Mutating a helical minibinder against a DsrE family protein

A tyrosine sits in a surface loop of the target, a DsrE family protein from Ferroplasma sp., offering a binder both an aromatic ring and a stretch of polar backbone. The site also includes a nonpolar patch of proline and leucine, and a polar one built from histidine, glutamate and aspartate.

The target sequence is: MGSEDYLITLISGNDSTRVDEATIVATGLAEKMGATSVTLLFIGSSIETLNKYDPRSLIISTKIEELKKAKIKIMACPVAMEYYHITESDLLYYDCDKIPGGKVIADANKAGHTILTF

The starting binder, with 68 residues, is: NEARLTREAASIVDSVMPIPDAGERRRRFEEALADVRRLDMSEADKAFVIDHAQGWFPYQLRRLEAAQ

The predicted pose of the binder on its target:
């Protein structure tokens, strides 16, 4: 079962339960289901949960070591960052890939990755 | 502990953001930071709160300016 690649997209950051569920699914796919790769892509208002000064980011920041251990890739949409006025220095993951969300999704689709949306 | 300190820092900024005058808003923000320095808490915790408040305040200002 470890031959699949997953893209998990997060759209809304206003529901901490949804963000939490996405990280649980990502970790389970990576650690228990043997996924080849798992990526968490933050688009829309979910980008606000990556702002390290925002209390909403605590759901992610408290899981940073768990996510790193599972080798889960974090991607931040720069279009969302611009719309929500988040700079690179605001991000929890200053070294995460910053690629437009639409391109990430289109590339994952062309590659046959499983795409989940939260 | 970091969760509580993060929320405390955000609360400081949120309390001054309703002030319509930009000069008074900044003055009150700086006054609140000075108050933190006088609290009975560890120097590490004070530094954490001040650092996070100093990050949250300019973010809130950027959002305010964009809404105008």
């Amino acid at each position: 079962m470890g031959s699949e690649d997953y893209l998990i997209t997060l759209i809304s950051g206003n529901d901490s339960t949804r963000v939490d569920e996405a990280t649980i699914v990502a970790t389970g796919l990576a650690e228990k289901m043997g996924a080849t790769s798992v990526t968490l892509l933050f688009i829309g208002s979910s980008i606000e949960t990556l702002n390290k000064y925002d209390p909403r980011s605590l759901i992610i920041s408290t899981k940073i070591e768990e996510l790193k251990k599972a080798k889960i890739k974090i991607m931040a949409c720069p279009v969302a960052m611009e719309y929500y006025h988040i700079t690179e220095s605001d991000l929890l993951y200053y070294d995460c890939d910053k690629i437009p969300g639409g391109k990430v999704i289109a590339d994952a689709n062309k590659a046959g990755h499983t795409i989940l949306t939260f | 502990n970091e969760a509580r300190l993060t929320r405390e820092a955000a609360s400081i900024v949120d309390s001054v953001m309703p002030i319509p005058d930009a000069g008074e808003r900044r003055r009150r923000f700086e006054e609140a930071l000075a108050d933190v320095r006088r609290l009975d808490m560890s120097e590490a915790d004070k530094a954490f709160v001040i650092d996070h408040a100093q990050g949250w305040f300019p973010y809130q200002l950027r959002r305010l300016e964009a809404a105008q």

Binder helix 1 lies against target Pro55 and Leu58, while helix 3 runs from that tyrosine, target Tyr53, toward target Glu48, His85 and Asp90. Every structure and binding outcome here is a computed prediction, with nothing measured. Each trial mutates the running best, initially the starting binder.

Trial 1 makes H52F in helix 3, where the histidine rests against target Tyr53. After this mutation, the binder is predicted to hold the target far more loosely than the running best does. No reliable bound arrangement emerges, so there are no new contacts to explain why this exchange of rings costs so much. His52 stays in the binder.

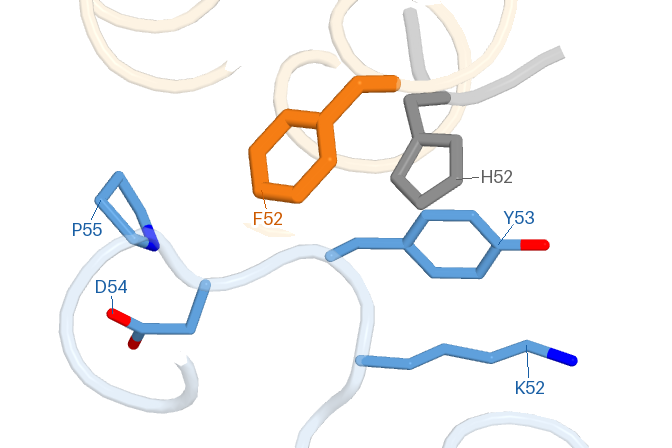
H52F is shown with the old side chain in gray, the new one in orange, and target Lys52, Tyr53, Asp54 and Pro55 in blue. Here and below, any dashes link polar atoms that lie close in one sampled model; only those that persist from model to model count as bonds in the text.

Trial 2 combines A3L, G55N, R62L and R63E. Binder Ala3 touches target Leu58, and binder Gly55 grazes target Tyr53. Binder Arg62 forms a salt bridge with target Asp90 and a hydrogen bond to the target's His85 backbone, while binder Arg63 pairs with target Glu48 and leans on that histidine. Given these mutations, the model would expect greatly diminished binding, and they are dropped. The complex is uncertain, but removing the arginines and putting a negative charge near target Glu48 are plausible causes.

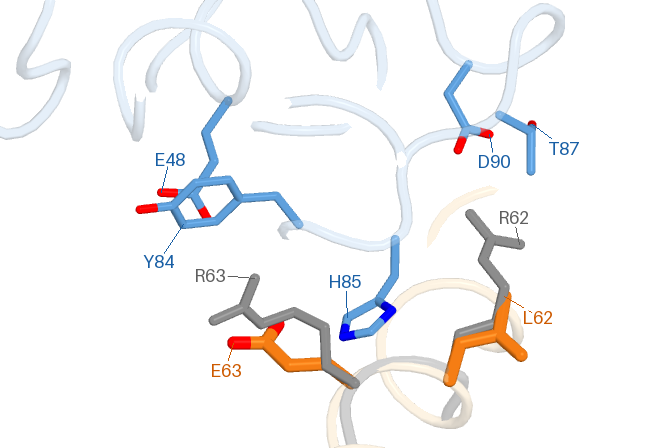
R63E and R62L are overlaid on the earlier pose, beside target Glu48, Tyr84, His85 and Asp90.

Trial 3 makes D51L, H52W, Y59H and R62L. Binder Asp51 brushes target Tyr53, and binder His52 and Arg62 have the contacts just described. Binder Tyr59 hydrogen-bonds to the target's Glu48 and Tyr84 backbone, and lies against target His85 and Ile86. Predicted binding drops steeply, so the set is discarded. With no dependable structure and changes all along helix 3, no single mutation can be blamed.

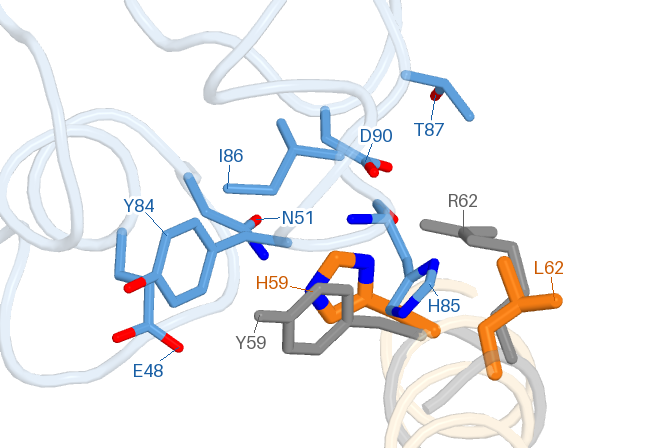
Y59H and R62L are overlaid on the earlier pose, near target Glu48, Tyr84, His85, Ile86 and Asp90.

Trial 4 tries G55S, R62F and R63M, replacing the glycine beside target Tyr53 and the arginines paired with target Asp90 and Glu48. Under these mutations, computed affinity moves far downward, and the running best stands. The model cannot place the binder with confidence. Phenylalanine and methionine cannot form salt bridges, which may contribute.

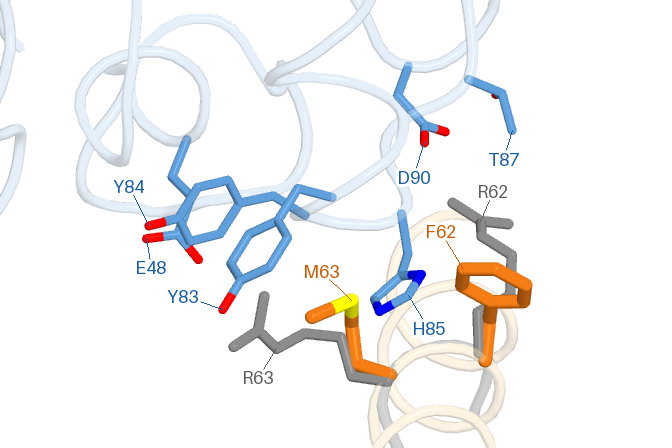
R62F and R63M are overlaid on the earlier pose, with target Glu48, Tyr84, His85 and Asp90.

Trial 5 makes G55Q alone, at the glycine that skims target Tyr53. The modelled binder holds on about as tightly as the running best does, and the mutation is not kept. The glutamine now rests on target Tyr53. Binder Tyr59 gives up target Glu48, touches target Asn51, and takes over from binder Arg62 in bonding to the target's Asp90 and His85 backbone. These gains and losses may roughly cancel.

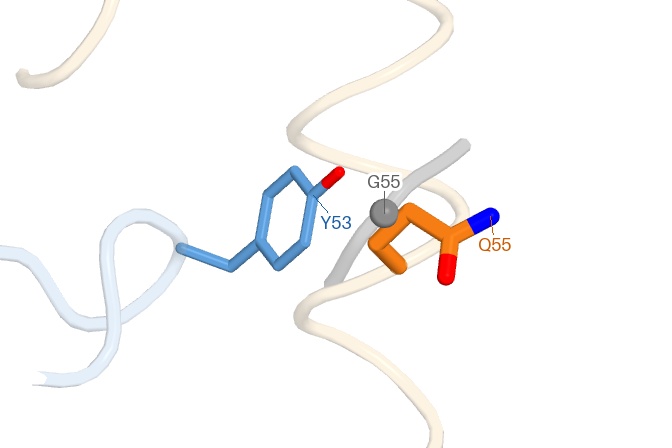
G55Q is shown beside target Tyr53.

Trial 6 combines T6M, H52F, W56R and Y59V. Binder Thr6 touches target Pro55 and Leu58, binder His52 meets target Tyr53, binder Trp56 covers target Tyr53 through Pro55, and binder Tyr59 reaches into the polar patch. Given this set, the model would expect greatly improved binding, and it becomes the running best.

Binder Met6 keeps the threonine's partners, and binder Phe52 spreads across target Tyr53, Asp54 and Pro55. Binder Arg56 hydrogen-bonds to the backbone of target Tyr53. Binder Val59 makes only glancing contact, while binder Arg63 gains a hydrogen bond to the backbone of target Tyr84. Notice that H52F was costly alone. Perhaps phenylalanine needs the tryptophan to vacate this surface, although the trial cannot divide the credit among its mutations.

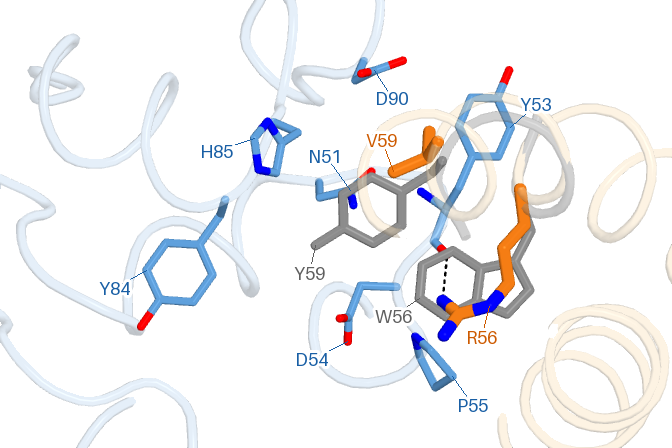
Y59V and W56R are shown with target Asn51, Tyr53, Asp54, Pro55, His85 and Asp90.

Trial 7 makes A10F, G55M, R56I and R63L. Binder Ala10 sits on target Pro55 and binder Gly55 beside target Tyr53, while the arginines bond to the target's Tyr53 backbone and Glu48, respectively. Predicted binding falls sharply, and none is retained. No trustworthy complex results, leaving both crowding by larger side chains and lost polar bonds as possible causes.

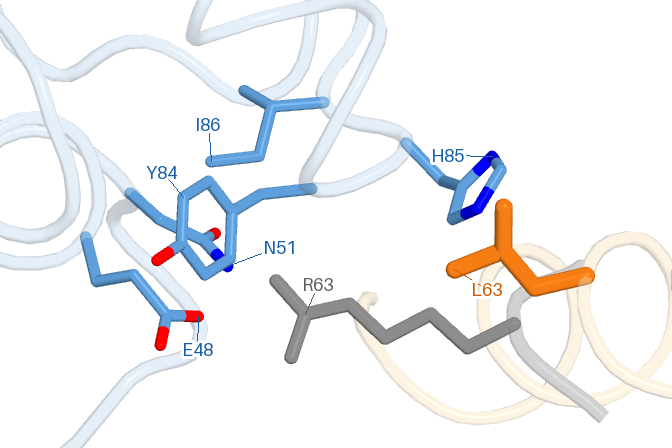
R63L is overlaid on the earlier pose, among target Glu48, Asn51, Tyr84, His85 and Ile86.

Trial 8 tests G55V, again at the edge of target Tyr53. Computed affinity moves far downward, with no settled placement, and glycine stays. Size alone seems an unlikely reason, since glutamine was tolerated, albeit in the starting binder. Valine branches close to the backbone, which may strain the helix or crowd the tyrosine where a flexible chain could bend away.

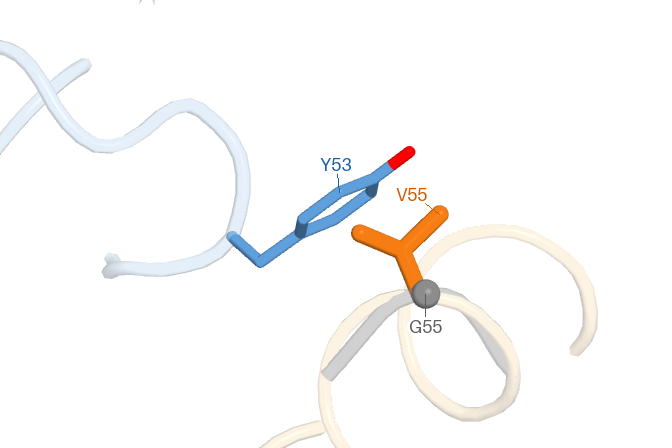
G55V is overlaid on the earlier pose, next to target Tyr53.

Trial 9 makes R56N, replacing the arginine bonded to the backbone of target Tyr53. Afterward the binder is predicted to hold on far more loosely than the running best, which is retained. The new contacts are uncertain. Asparagine can donate hydrogen bonds too, but it may be too short to span a gap that both arginine and the original tryptophan cross.

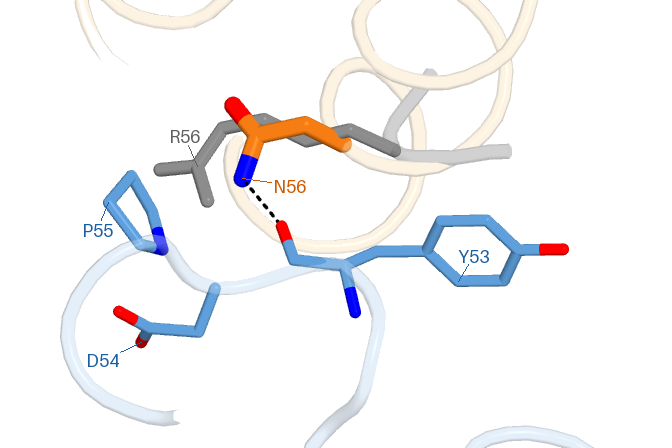
R56N is shown with target Tyr53, Asp54 and Pro55.

Trial 10 combines E2R, R56H and R63P. Binder Glu2 only just reaches target Leu58, binder Arg56 bonds to the tyrosine loop, and binder Arg63 engages target Glu48, Tyr84 and His85. The model would expect severely diminished binding, and the set is rejected. There is no reliable structure to inspect, but the arginines are gone, and proline tends to disrupt a helix because it lacks a backbone amide hydrogen.

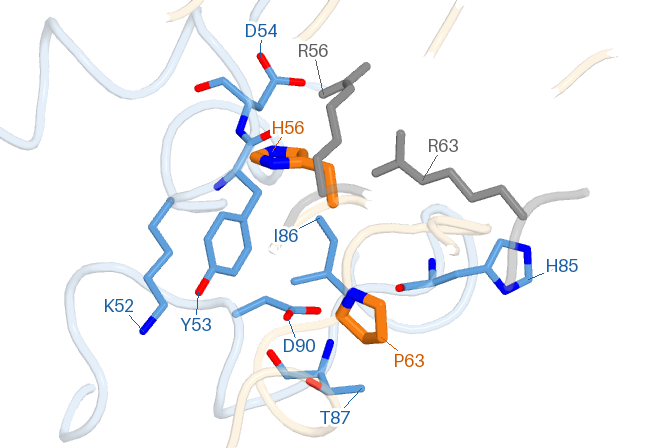
R56H and R63P are overlaid on the earlier pose, near target Tyr53, Asp54, His85 and Asp90.

Trial 11 isolates R63L, at the arginine that pairs with target Glu48, bonds to the target's Tyr84 backbone and leans on target His85. Modelled binding drops heavily, so arginine stays. Although the complex is unresolved, the loss belongs to this one mutation. Leucine suits a helix well, which points toward missing charge and hydrogen bonding as the cause.

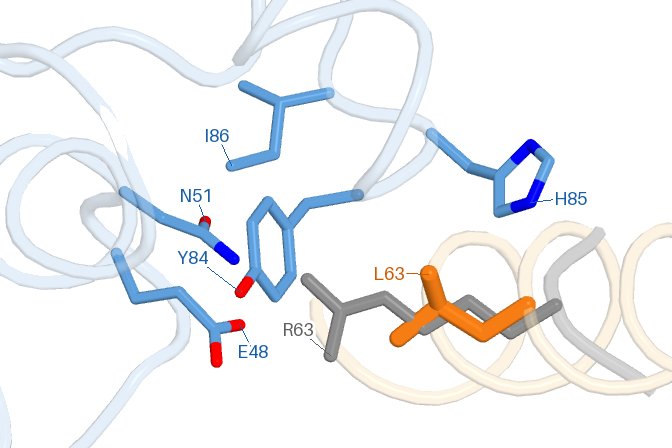
R63L is overlaid on the earlier pose, facing target Glu48, Asn51, Tyr84, His85 and Ile86.

Trial 12 makes R62V, at the arginine that engages the target's Asp90 and His85 backbone. Predicted affinity moves far downward, and the mutation is set aside. No convincing bound structure appears. Valine cannot satisfy these polar groups, and binder Tyr59, which took them over in trial 5, is no longer present, possibly leaving nothing to compensate.

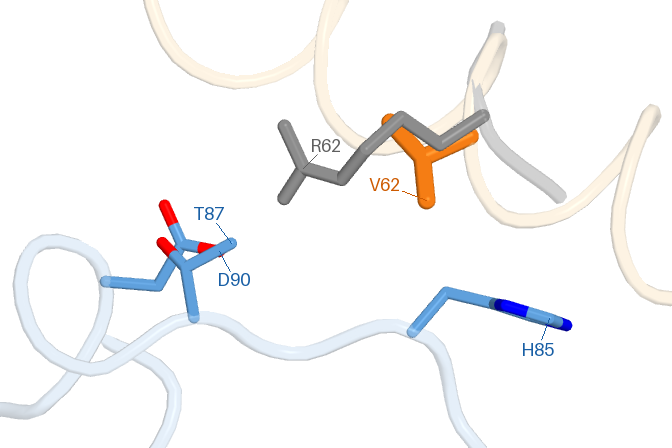
R62V is overlaid on the earlier pose, beside target His85, Thr87 and Asp90.

Trial 13 makes E2L in helix 1, where the glutamate lightly touches target Leu58. After E2L, the binder is predicted to hold on more tightly than the running best does, and it takes that place. The new leucine settles against target Leu58. A nonpolar side chain probably shields this greasy surface from water better than a charged one can.

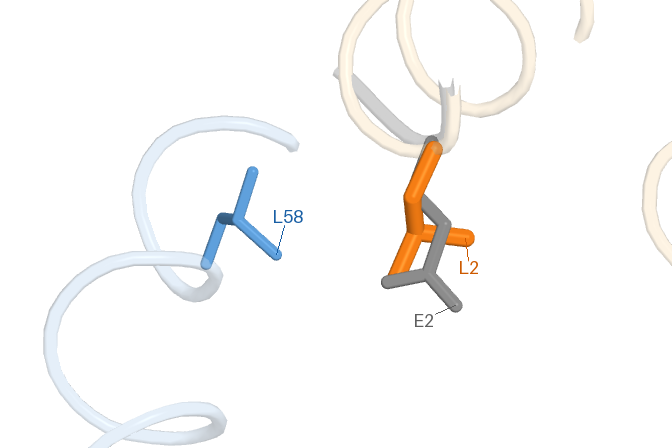
E2L is shown beside target Leu58.

Trial 14 combines R7H, S11G and V13A, all in helix 1. Binder Arg7 grazes target Pro55, while binder Ser11 and Val13 make no lasting contact. The model would expect improved binding, and all three are carried forward. The histidine lies against target Pro55, and the other positions still lack a regular partner. Aromatic rings often sit favorably on proline, but indirect effects of S11G or V13A cannot be excluded.

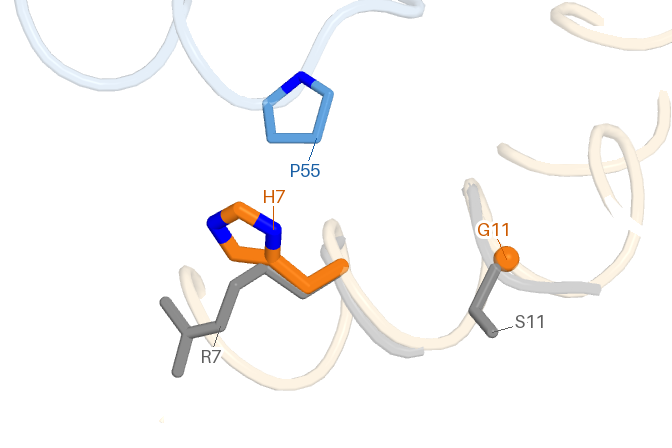
R7H and S11G are shown with target Pro55.

Trial 15 makes L2I, F52I and R56E. Binder Leu2 touches target Leu58, binder Phe52 covers target Tyr53 through Pro55, and binder Arg56 by now rests on target Tyr53 as well as bonding to its backbone. Predicted binding drops steeply, and the running best is unchanged. The placement is unreliable, but losing the broad ring and bringing a negative charge near target Asp54 could both matter.

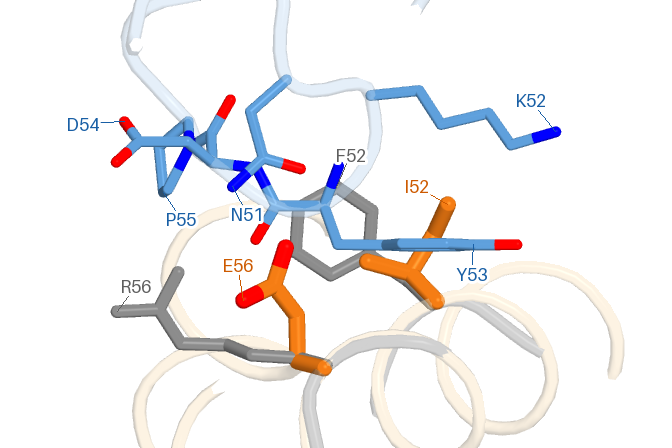
F52I and R56E are overlaid on the earlier pose, along target Asn51, Lys52, Tyr53, Asp54 and Pro55.

Trial 16 tests R63T, at the arginine contacting target Glu48, Tyr84 and His85. Computed affinity moves far downward, and arginine is kept. Threonine still touches target His85, but the salt bridge and backbone hydrogen bond disappear, and binder Arg56 no longer rests against target Tyr53. Together with R63L, this suggests that the position needs a long, positively charged side chain.

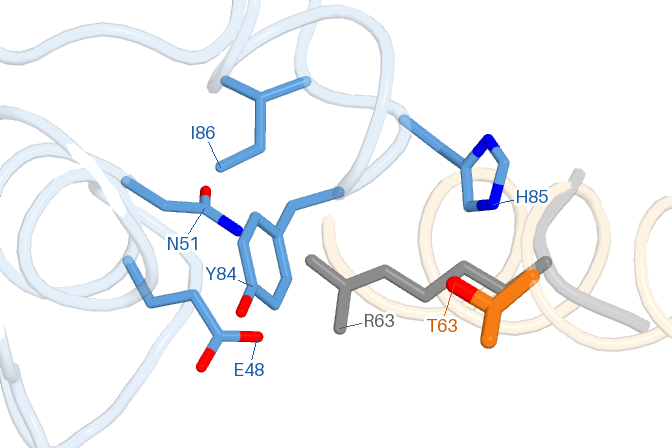
R63T is shown with target Glu48, Asn51, Tyr84, His85 and Ile86.

Trial 17 makes E8Q in helix 1, E31Q in helix 2 and M41L in a loop, replacing residues with no consistent target contact. The binder is predicted to hold on about as tightly as the running best does, and the set is not adopted. The new residues also stay out of the interface, which probably explains the level result.

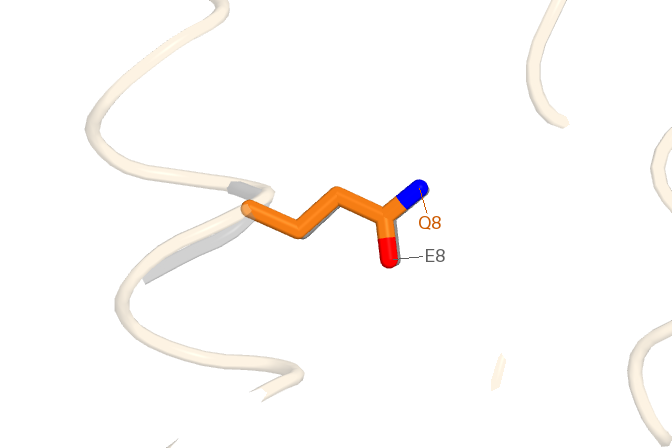
E8Q is shown with no target residue near enough to draw.

The best design overall comes from trial 14 and is predicted to bind far better than the start. It carries E2L, T6M, R7H, S11G, V13A, H52F, W56R and Y59V.

Its sequence is: NLARLMHEAAGIADSVMPIPDAGERRRRFEEALADVRRLDMSEADKAFVIDFAQGRFPVQLRRLEAAQ

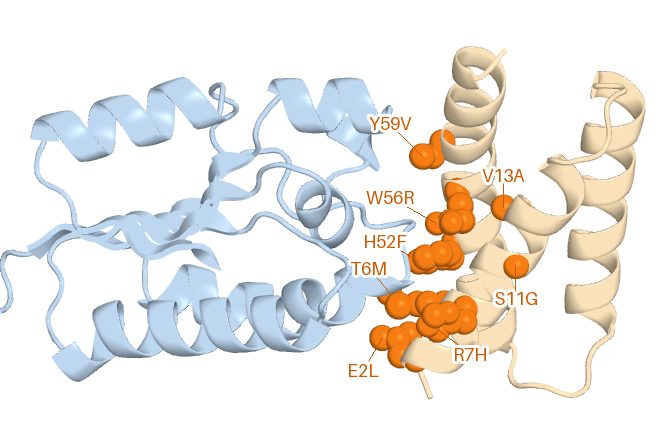
The whole final complex has the target in pale blue, the binder in pale orange, and side chains that differ from the start as orange spheres.

On helix 1, the predictions favor side chains that cover target Leu58 and Pro55: binder Leu2, Met6, His7 and Ala10, with only the leucine's benefit tested alone. At the target's Tyr53 loop, they favor an aromatic binder Phe52 accompanied by a long hydrogen-bond donor, Arg56, a pairing seen together with Met6 and the small Val59. At the polar patch, they favor binder Arg62 and Arg63, which reach target Asp90 and Glu48 and the nearby backbone, with binder Ala66 against target His85.

The predictions argue against shorter, uncharged replacements for any of those three arginines, against valine at binder position 55, and against introducing Phe52 alone into the starting binder. What they favor for this target is nonpolar cover over its proline and leucine, a ring on its tyrosine loop, and long, positive side chains for its acidic residues and exposed backbone.